# Substitutions in a minibinder against a DsrE family protein

The target was a DsrE family protein from Klebsiella pneumoniae.

Target sequence: MKLLIQVTCGTENPTKSALAFLLARTAVEEGNTVTLFLAGDGVTLIRDQTIESVVGLGTGKLKEHLDVLLKAGVKIYLST

Starting binder sequence: GKNISPLTDKEEAELKKSVKDPAKRRKAVAEVREKLMKRVLKRLGIKESDKSPEAQEIIDSLRKAAAAKGPEEKLYYSPAEGGYVYMDISSN

This is the structural model for those sequences.
């Protein structure tokens, strides 16, 4: 399946933010095509100065999930 | 990703042409969403019966994402069923 996953939470909720990227990663690992759409506060999650700091309680490190997504060639769109 | 861009008008128009049986599509979408939710919970070692506040927040976020009504009415493309499967993780 082709999935469009939208994320509107930001660094104020690191558990949900990391969860969103874990969901996208899980979908890719299951053989789906994934497009990630960052909107609202979610546009801040991939900034170089914040990317390492997002660690979710029980949902892991955003940077680790993102690295898998980028290596898999997932398209990431930012809303204005 | 520094060169991230939205779908072009041509890509969107092509997606609109690929819509098929809506009822079959809705069933396939629901199955994909449910499967992904269960896979994420399994990775985290969380059962849907887990009553801790932390587990319940994760379960609730995934259930909302699996139930989200998104831009599917805008005919996002799936190769097998037409359009994209939409999921949403929001702060609210």
């Amino acid at each position: 399946m082709k999935l469009l996953i939208q994320v509107t939470c930001g660094t104020e909720n690191p558990t949900k933010s990391a969860l969103a990227f874990l969901l996208a990663r899980t979908a890719v690992e299951e053989g789906n095509t994934v497009t990630l759409f960052l909107a609202g506060d979610g546009v801040t999650l991939i900034r170089d100065q914040t990317i390492e700091s997002v660690v979710g309680l029980g949902t892991g490190k955003l940077k680790e999930h993102l690295d898998v997504l980028l290596k898999a060639g997932v398209k990431i769109y930012l809303s204005t | 990703g520094k060169n991230i861009s939205p779908l072009t008008d041509k890509e969107e128009a092509e997606l609109k042409k690929s819509v098929k049986d809506p009822a079959k599509r809705r069933k396939a979408v629901a199955e994909v969403r449910e499967k992904l939710m269960k896979r994420v919970l399994k990775r985290l070692g969380i059962k849907e019966s887990d009553k801790s506040p932390e587990a319940q927040e994760i379960i609730d976020s995934l259930r909302k994402a699996a139930a989200a009504k998104g831009p599917e009415e805008k005919l996002y493309y799936s190769p097998a069923e037409g359009g994209y499967v939409y999921m949403d993780i929001s702060s609210n």

Every structure described here, and every gain, loss or lack of effect, was estimated by computation rather than measured.

## Pro6→Val

Pro6, in the binder's first strand, rested against target Tyr77. Replacing it with valine left predicted affinity about the same. Val6 found no lasting partner, suggesting that the proline's contact contributed little here. The starting design remained the best so far.

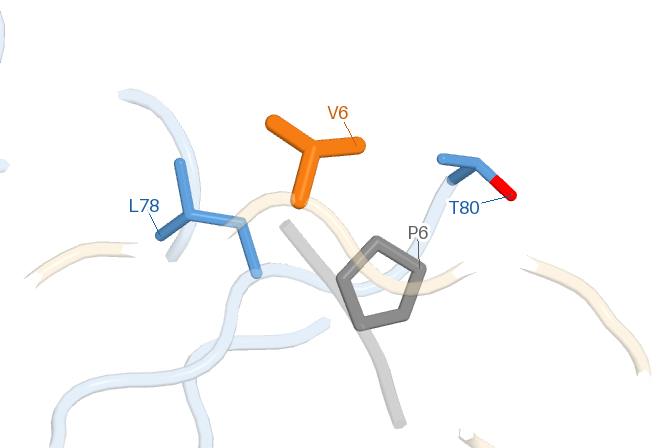
Pro6→Val near target Leu78 and Thr80, with the old binder laid onto the new pose, the old side chain gray, the new one orange and target residues blue. The close-ups each come from a single predicted structure, whose polar contacts are dashed; the discussion ignores those that don't recur across predictions.

## Leu44→Tyr/Pro71→Phe/Pro79→Glu/Ile89→Asp

Binder Leu44 lay against target Leu22 and Thr59, Pro71 grazed target Leu4, and Pro79 had no regular partner. Binder Ile89 formed backbone hydrogen bonds with target Gln6 and Thr8 while its side chain met Lys16, Ala20 and Leu23.

This mutant ranked far lower and was discarded. It could not be placed reliably on the target. Putting a charge into Ile89's largely nonpolar site is a plausible cause, although no substitution was isolated.

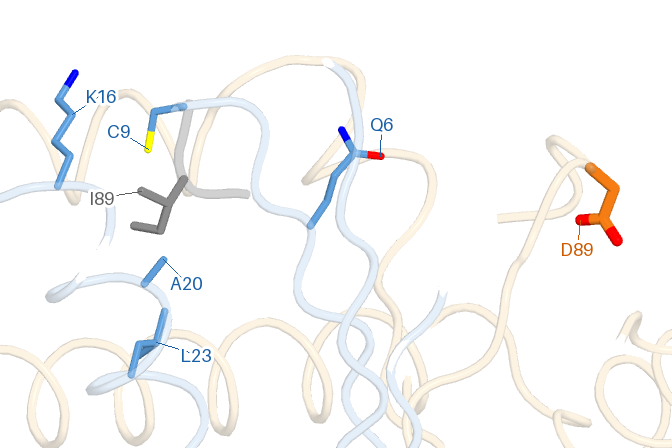
Ile89→Asp near target Gln6, Cys9, Lys16, Ala20 and Leu23, with the mutant laid onto the earlier design's pose.

## Glu81→Met

Glu81 sat in a binder loop without consistently touching the target. The substitution was predicted to be roughly neutral and was not kept. Methionine also stayed clear, so its nonpolar chain apparently had nothing to bury against.

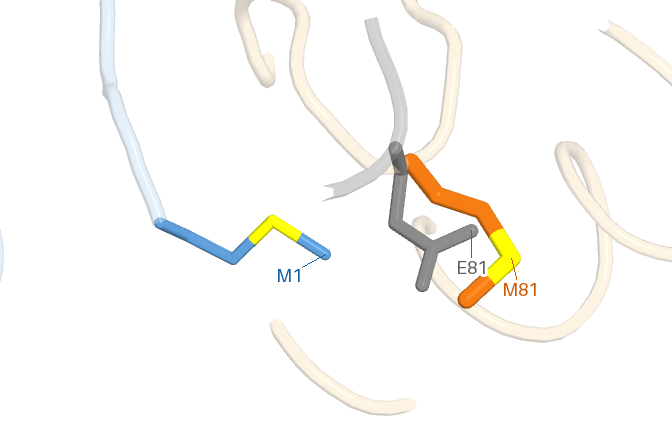
Glu81→Met, shown with target Met1.

## Leu44→Met

From the binder's second helix, Leu44 reached target Leu22 and Thr59. Methionine was predicted to weaken binding, so leucine stayed. Met44 kept both partners and added target Gly58, while binder Ile58 lost touch with Thr59. Branched leucine may fit this surface better than a longer, more flexible chain: an extra contact need not mean a better fit.

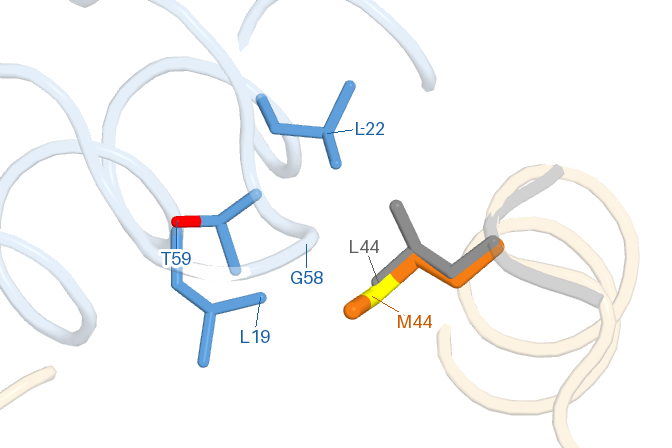
Leu44→Met among target Leu19, Leu22, Gly58 and Thr59.

## Ala28→Thr

Ala28, early in the binder's second helix, had no persistent partner on the target. With threonine the ranking was essentially unchanged, and the substitution was dropped. Thr28 only brushed target Met1, probably too lightly to matter.

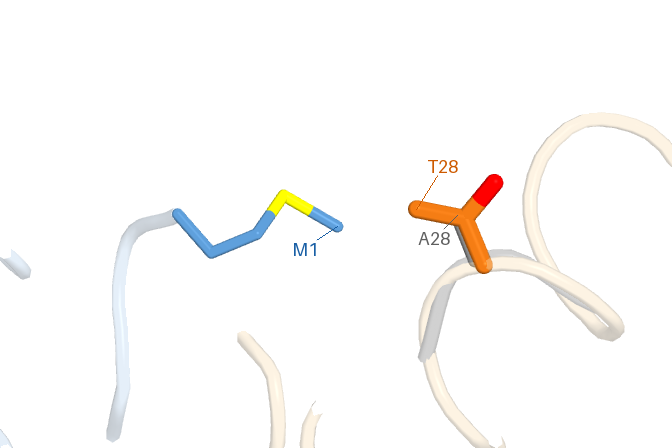
Ala28→Thr beside target Met1.

## Val40→Thr/Glu57→Ala/Leu62→Phe/Glu81→Tyr

Binder Val40 sat against target Leu23 and Thr26, and Leu62 against target Leu19. Glu57 skimmed target Asn13 and Lys16, while Glu81 had no regular contact.

The modelled interface deteriorated, and the mutant was set aside. Thr40 exchanged its partners for target Leu22, which binder Arg43 no longer touched. Phe62 reached target Leu23 as well as Leu19, binder Asp88 met target Gln6, and neither Ala57 nor Tyr81 engaged. A hydroxyl at position 40 or a bulky ring at 62 may have disturbed the nonpolar packing, but their effects cannot be separated.

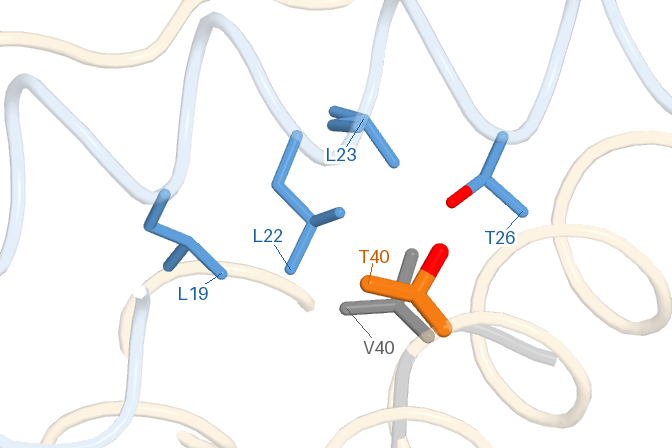
Val40→Thr with target Leu19, Leu22, Leu23 and Thr26.

## Ile58→Val

Ile58, in the binder's third helix, touched target Leu19 and Thr59. Shortening it made little difference to predicted affinity, and isoleucine was retained. Val58 kept only Leu19, while binder Glu57 gained a hydrogen bond to target Asn13. Either the Thr59 contact was dispensable or the new bond compensated for it.

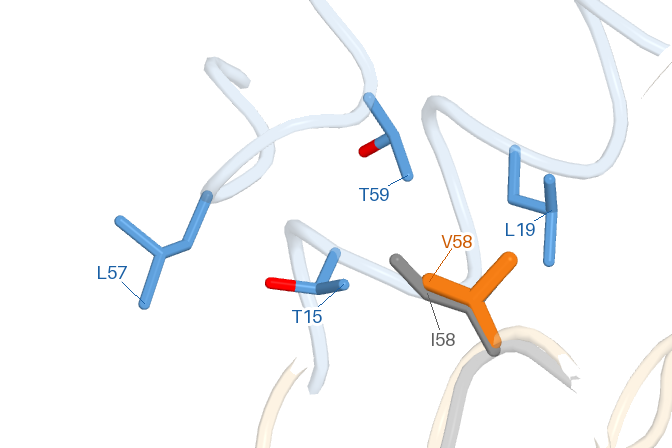
Ile58→Val near target Thr15, Leu19, Leu57 and Thr59.

## Ala28→Asp

This substitution put a negative charge on binder position 28, where alanine had made no lasting contact. Predicted affinity was higher, and the mutant became the best design so far.

Asp28 merely grazed target Met1, as threonine had, so the contacts do not explain the gain. The charge might matter, perhaps by complementing Lys24 and Arg25 just upstream in the binder.

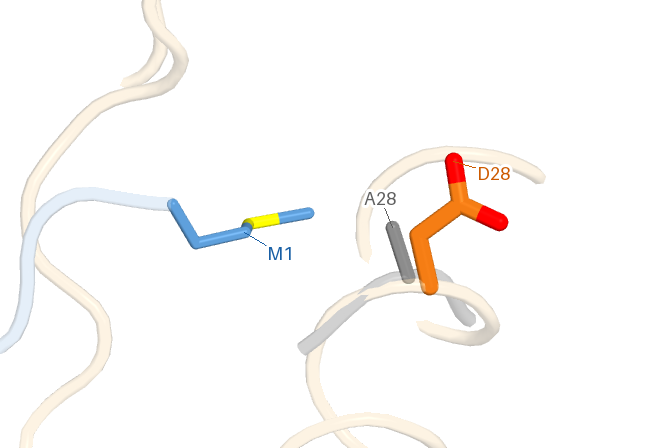
Ala28→Asp beside target Met1.

## Val85→Ile

In the Asp28 design, Val85 in the binder's second strand touched target Met1 and Leu3 and formed backbone hydrogen bonds with Lys2 and Leu4. Isoleucine ranked about level with it and was not adopted. It made the same contacts, consistent with both β-branched residues suiting a strand.

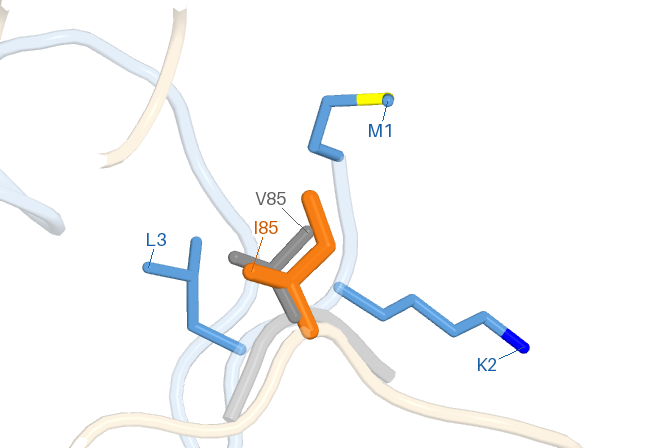
Val85→Ile alongside target Met1, Lys2 and Leu3.

## Glu57→Arg/Ser61→Gly/Asp88→Pro/Ile89→Glu

Binder Glu57 hydrogen-bonded to target Asn13. Ser61 lightly touched target Lys16 and Leu19, and Asp88 skirted target Gln6, Val7 and Thr8. Ile89 paired with the target's backbone and lay against its Lys16, Ala20 and Leu23.

The result was a large predicted loss, and nothing was carried forward. The binder shifted, bringing Pro88 against target Lys2, Leu3 and Leu4. Glu89 and Gly61 disengaged, and Arg57 only brushed target Thr15 and Leu57. Proline lacks a backbone NH and suits strands poorly, while glutamate is costly to bury, so either could have upset the strand pairing. Glycine may also have loosened the third helix.

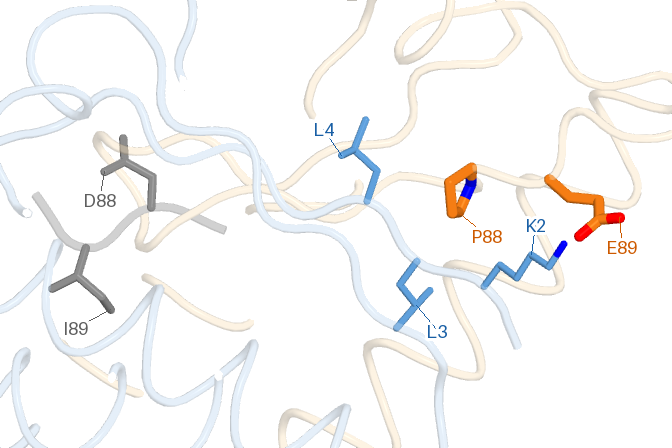
Ile89→Glu and Asp88→Pro with target Lys2, Leu3 and Leu4, the old binder laid onto the new pose.

## Arg39→Trp/Leu62→Ala/Gly82→Met/Val85→Ile

Binder Arg39 formed a salt bridge with target Glu30, and Leu62 covered target Leu19. Gly82 just reached target Lys2, and Val85 lay along the target's first residues.

Predicted affinity fell sharply, leaving the Asp28 design in place. No dependable bound arrangement emerged. Since Ile85 alone had been neutral, suspicion falls on the other substitutions, which removed a charge pair, shrank a nonpolar side chain and replaced a flexible loop glycine.

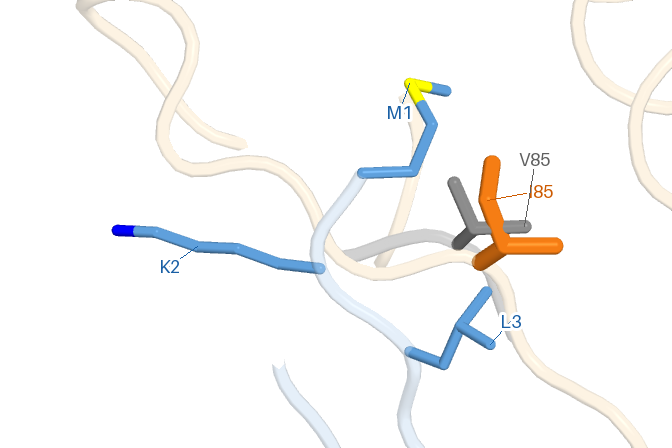
Val85→Ile, shown with target Met1, Lys2 and Leu3.

## Pro6→Val/Arg25→Glu/Val29→Ile/Glu81→Lys

In the best design so far, binder Pro6 and Val29 had no consistent partners, Arg25 grazed target Met1, and Glu81 rested against target Lys2. The modelled interface improved, and all four substitutions were carried forward.

Only Val6 made steady contact, with target Leu78. Nearby, binder Asn3 met target Gly73 and formed a backbone hydrogen bond with Ile76, while binder Ile4 traded target Phe37 for Leu70. Binder Val85 lost target Leu3. The binder's first strand may have settled better against the target's strand, but this mutant could not apportion credit, and Val6 alone had been neutral in the starting design.

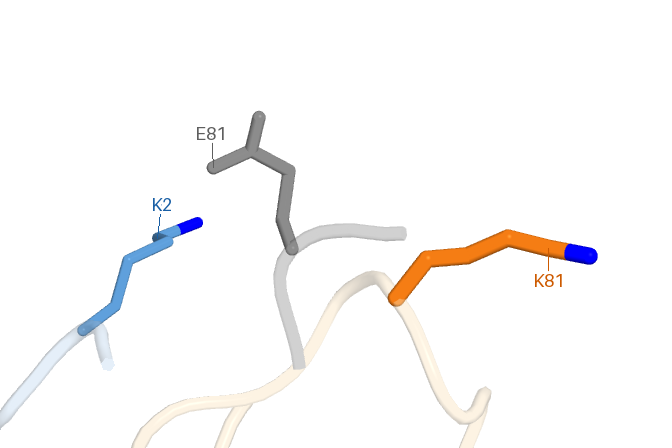
Glu81→Lys, shown with target Lys2.

## Val85→Ile

In this new background, binder Val85 touched target Met1 and kept its backbone bonds to Lys2 and Leu4. Isoleucine brought a predicted gain, making this the best design so far.

Its own partners were unchanged, but neighboring Tyr84 gained a hydrogen bond to target Thr35. The larger side chain may have subtly repositioned this stretch of the binder. A substitution that was neutral in one background can thus matter in another.

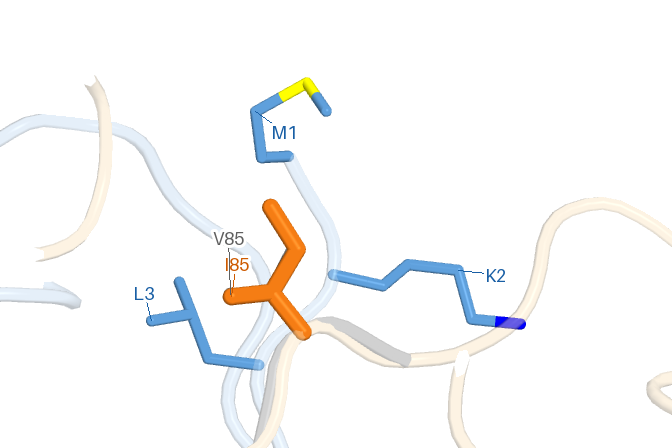
Val85→Ile next to target Met1, Lys2 and Leu3.

## Val6→Pro

Binder Val6 lay against target Leu78. Restoring the original proline was predicted to weaken binding greatly, so valine stayed.

Pro6 only skimmed Leu78, and binder Tyr84 no longer leaned on target Thr35. New contacts from binder Glu57 to target Asn13 and from Ser61 to target Lys16 evidently did not compensate. Proline's rigid ring may conflict with the strand arrangement in this background, a cost not seen in the starting design.

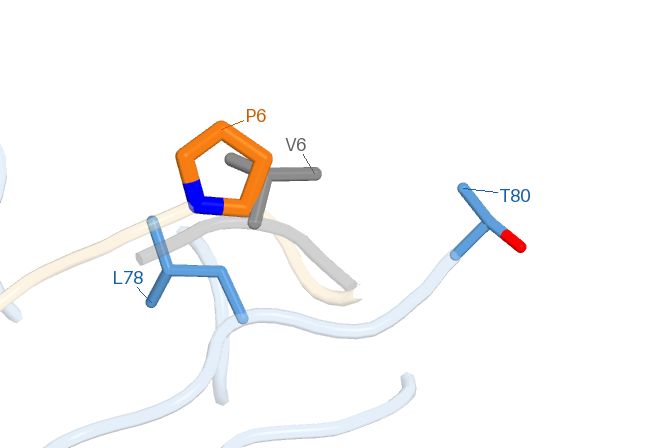
Val6→Pro near target Leu78 and Thr80.

## Met87→Leu

Binder Met87 formed backbone hydrogen bonds with target Leu4 and Gln6, and its side chain spanned Leu3 in the target's strand and Leu23 in its helix. The leucine mutant ranked far lower and was not kept.

The backbone bonds survived, but Leu87 touched target Leu3 and Ile5 and missed Leu23. Among other rearrangements, binder Tyr84 lost its hydrogen bond to target Thr35. Methionine's unbranched reach probably suits this gap better.

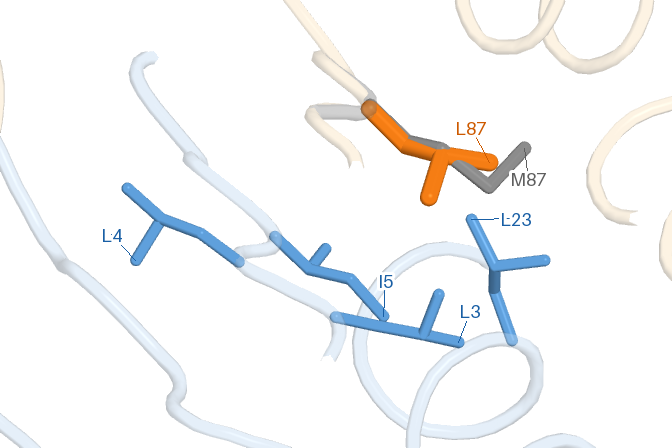
Met87→Leu among target Leu3, Leu4, Ile5 and Leu23.

## Ile89→Val

Binder Ile89 bonded to the backbone of target Gln6 and Thr8 and nestled against Lys16, Ala20 and Leu23. Removing a single carbon caused a large predicted loss, and isoleucine was retained.

Val89 preserved these contacts except the one with Leu23. Elsewhere, binder Asp9 replaced Leu7 in hydrogen-bonding to target Thr80, and binder Asp88 bonded to target Gln6. As at position 87, falling short of Leu23 was the likely cost.

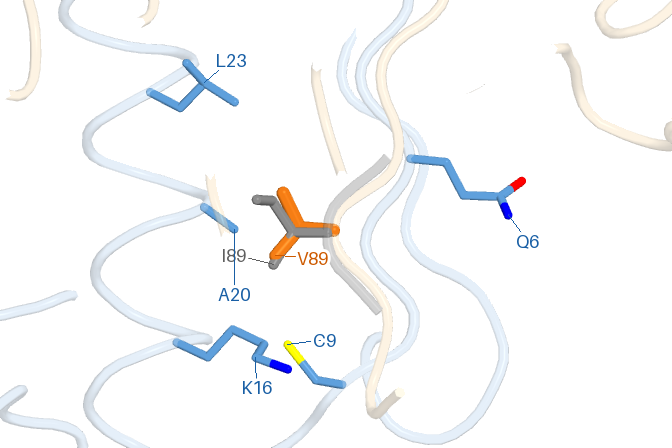
Ile89→Val among target Gln6, Cys9, Lys16, Ala20 and Leu23.

## The resulting design

The best design overall carried Pro6→Val/Arg25→Glu/Ala28→Asp/Val29→Ile/Glu81→Lys/Val85→Ile. It ranked far higher than the starting design, and its interface was predicted with confidence.

Final binder sequence: GKNISVLTDKEEAELKKSVKDPAKERKDIAEVREKLMKRVLKRLGIKESDKSPEAQEIIDSLRKAAAAKGPEEKLYYSPAKGGYIYMDISSN

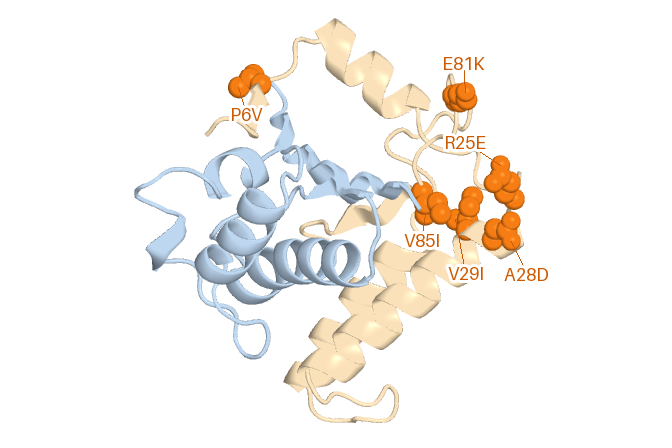
The whole final complex, with the target pale blue, the binder pale orange and side chains that differ from the start as orange spheres.

## What this target wants from a binder

The predictions favor a binder that pairs strands with two stretches of the target. Binder Ile85, Met87 and Ile89 formed backbone bonds along target Lys2 to Thr8, supported by Tyr84 and Tyr86. Binder residues 3 to 7 ran along target Ile76 to Thr80. Once that arrangement was in place, the predictions favored valine over proline at position 6 and isoleucine over valine at 85.

They also favor nonpolar side chains of the right reach against the target helix that carries Leu19, Leu22 and Leu23. Met87 and Ile89 were the clearest cases, since conservative substitutions that missed Leu23 brought large predicted losses. Binder Leu36, Val40, Leu44, Ile58 and Leu62 covered more of this helix, with leucine preferred to methionine at 44 and valine tolerated at 58. At the edge, binder Arg39 and Arg43 paired with target Glu30 and Glu29. Aspartate was favored at binder position 28, for reasons the contacts left open.

The predictions argue against proline in the paired strands and against shortening the side chains at 87 and 89. They also caution against a charge at 89, a polar residue at 40 and the removal of Arg39, though those changes were tested only in combination with others.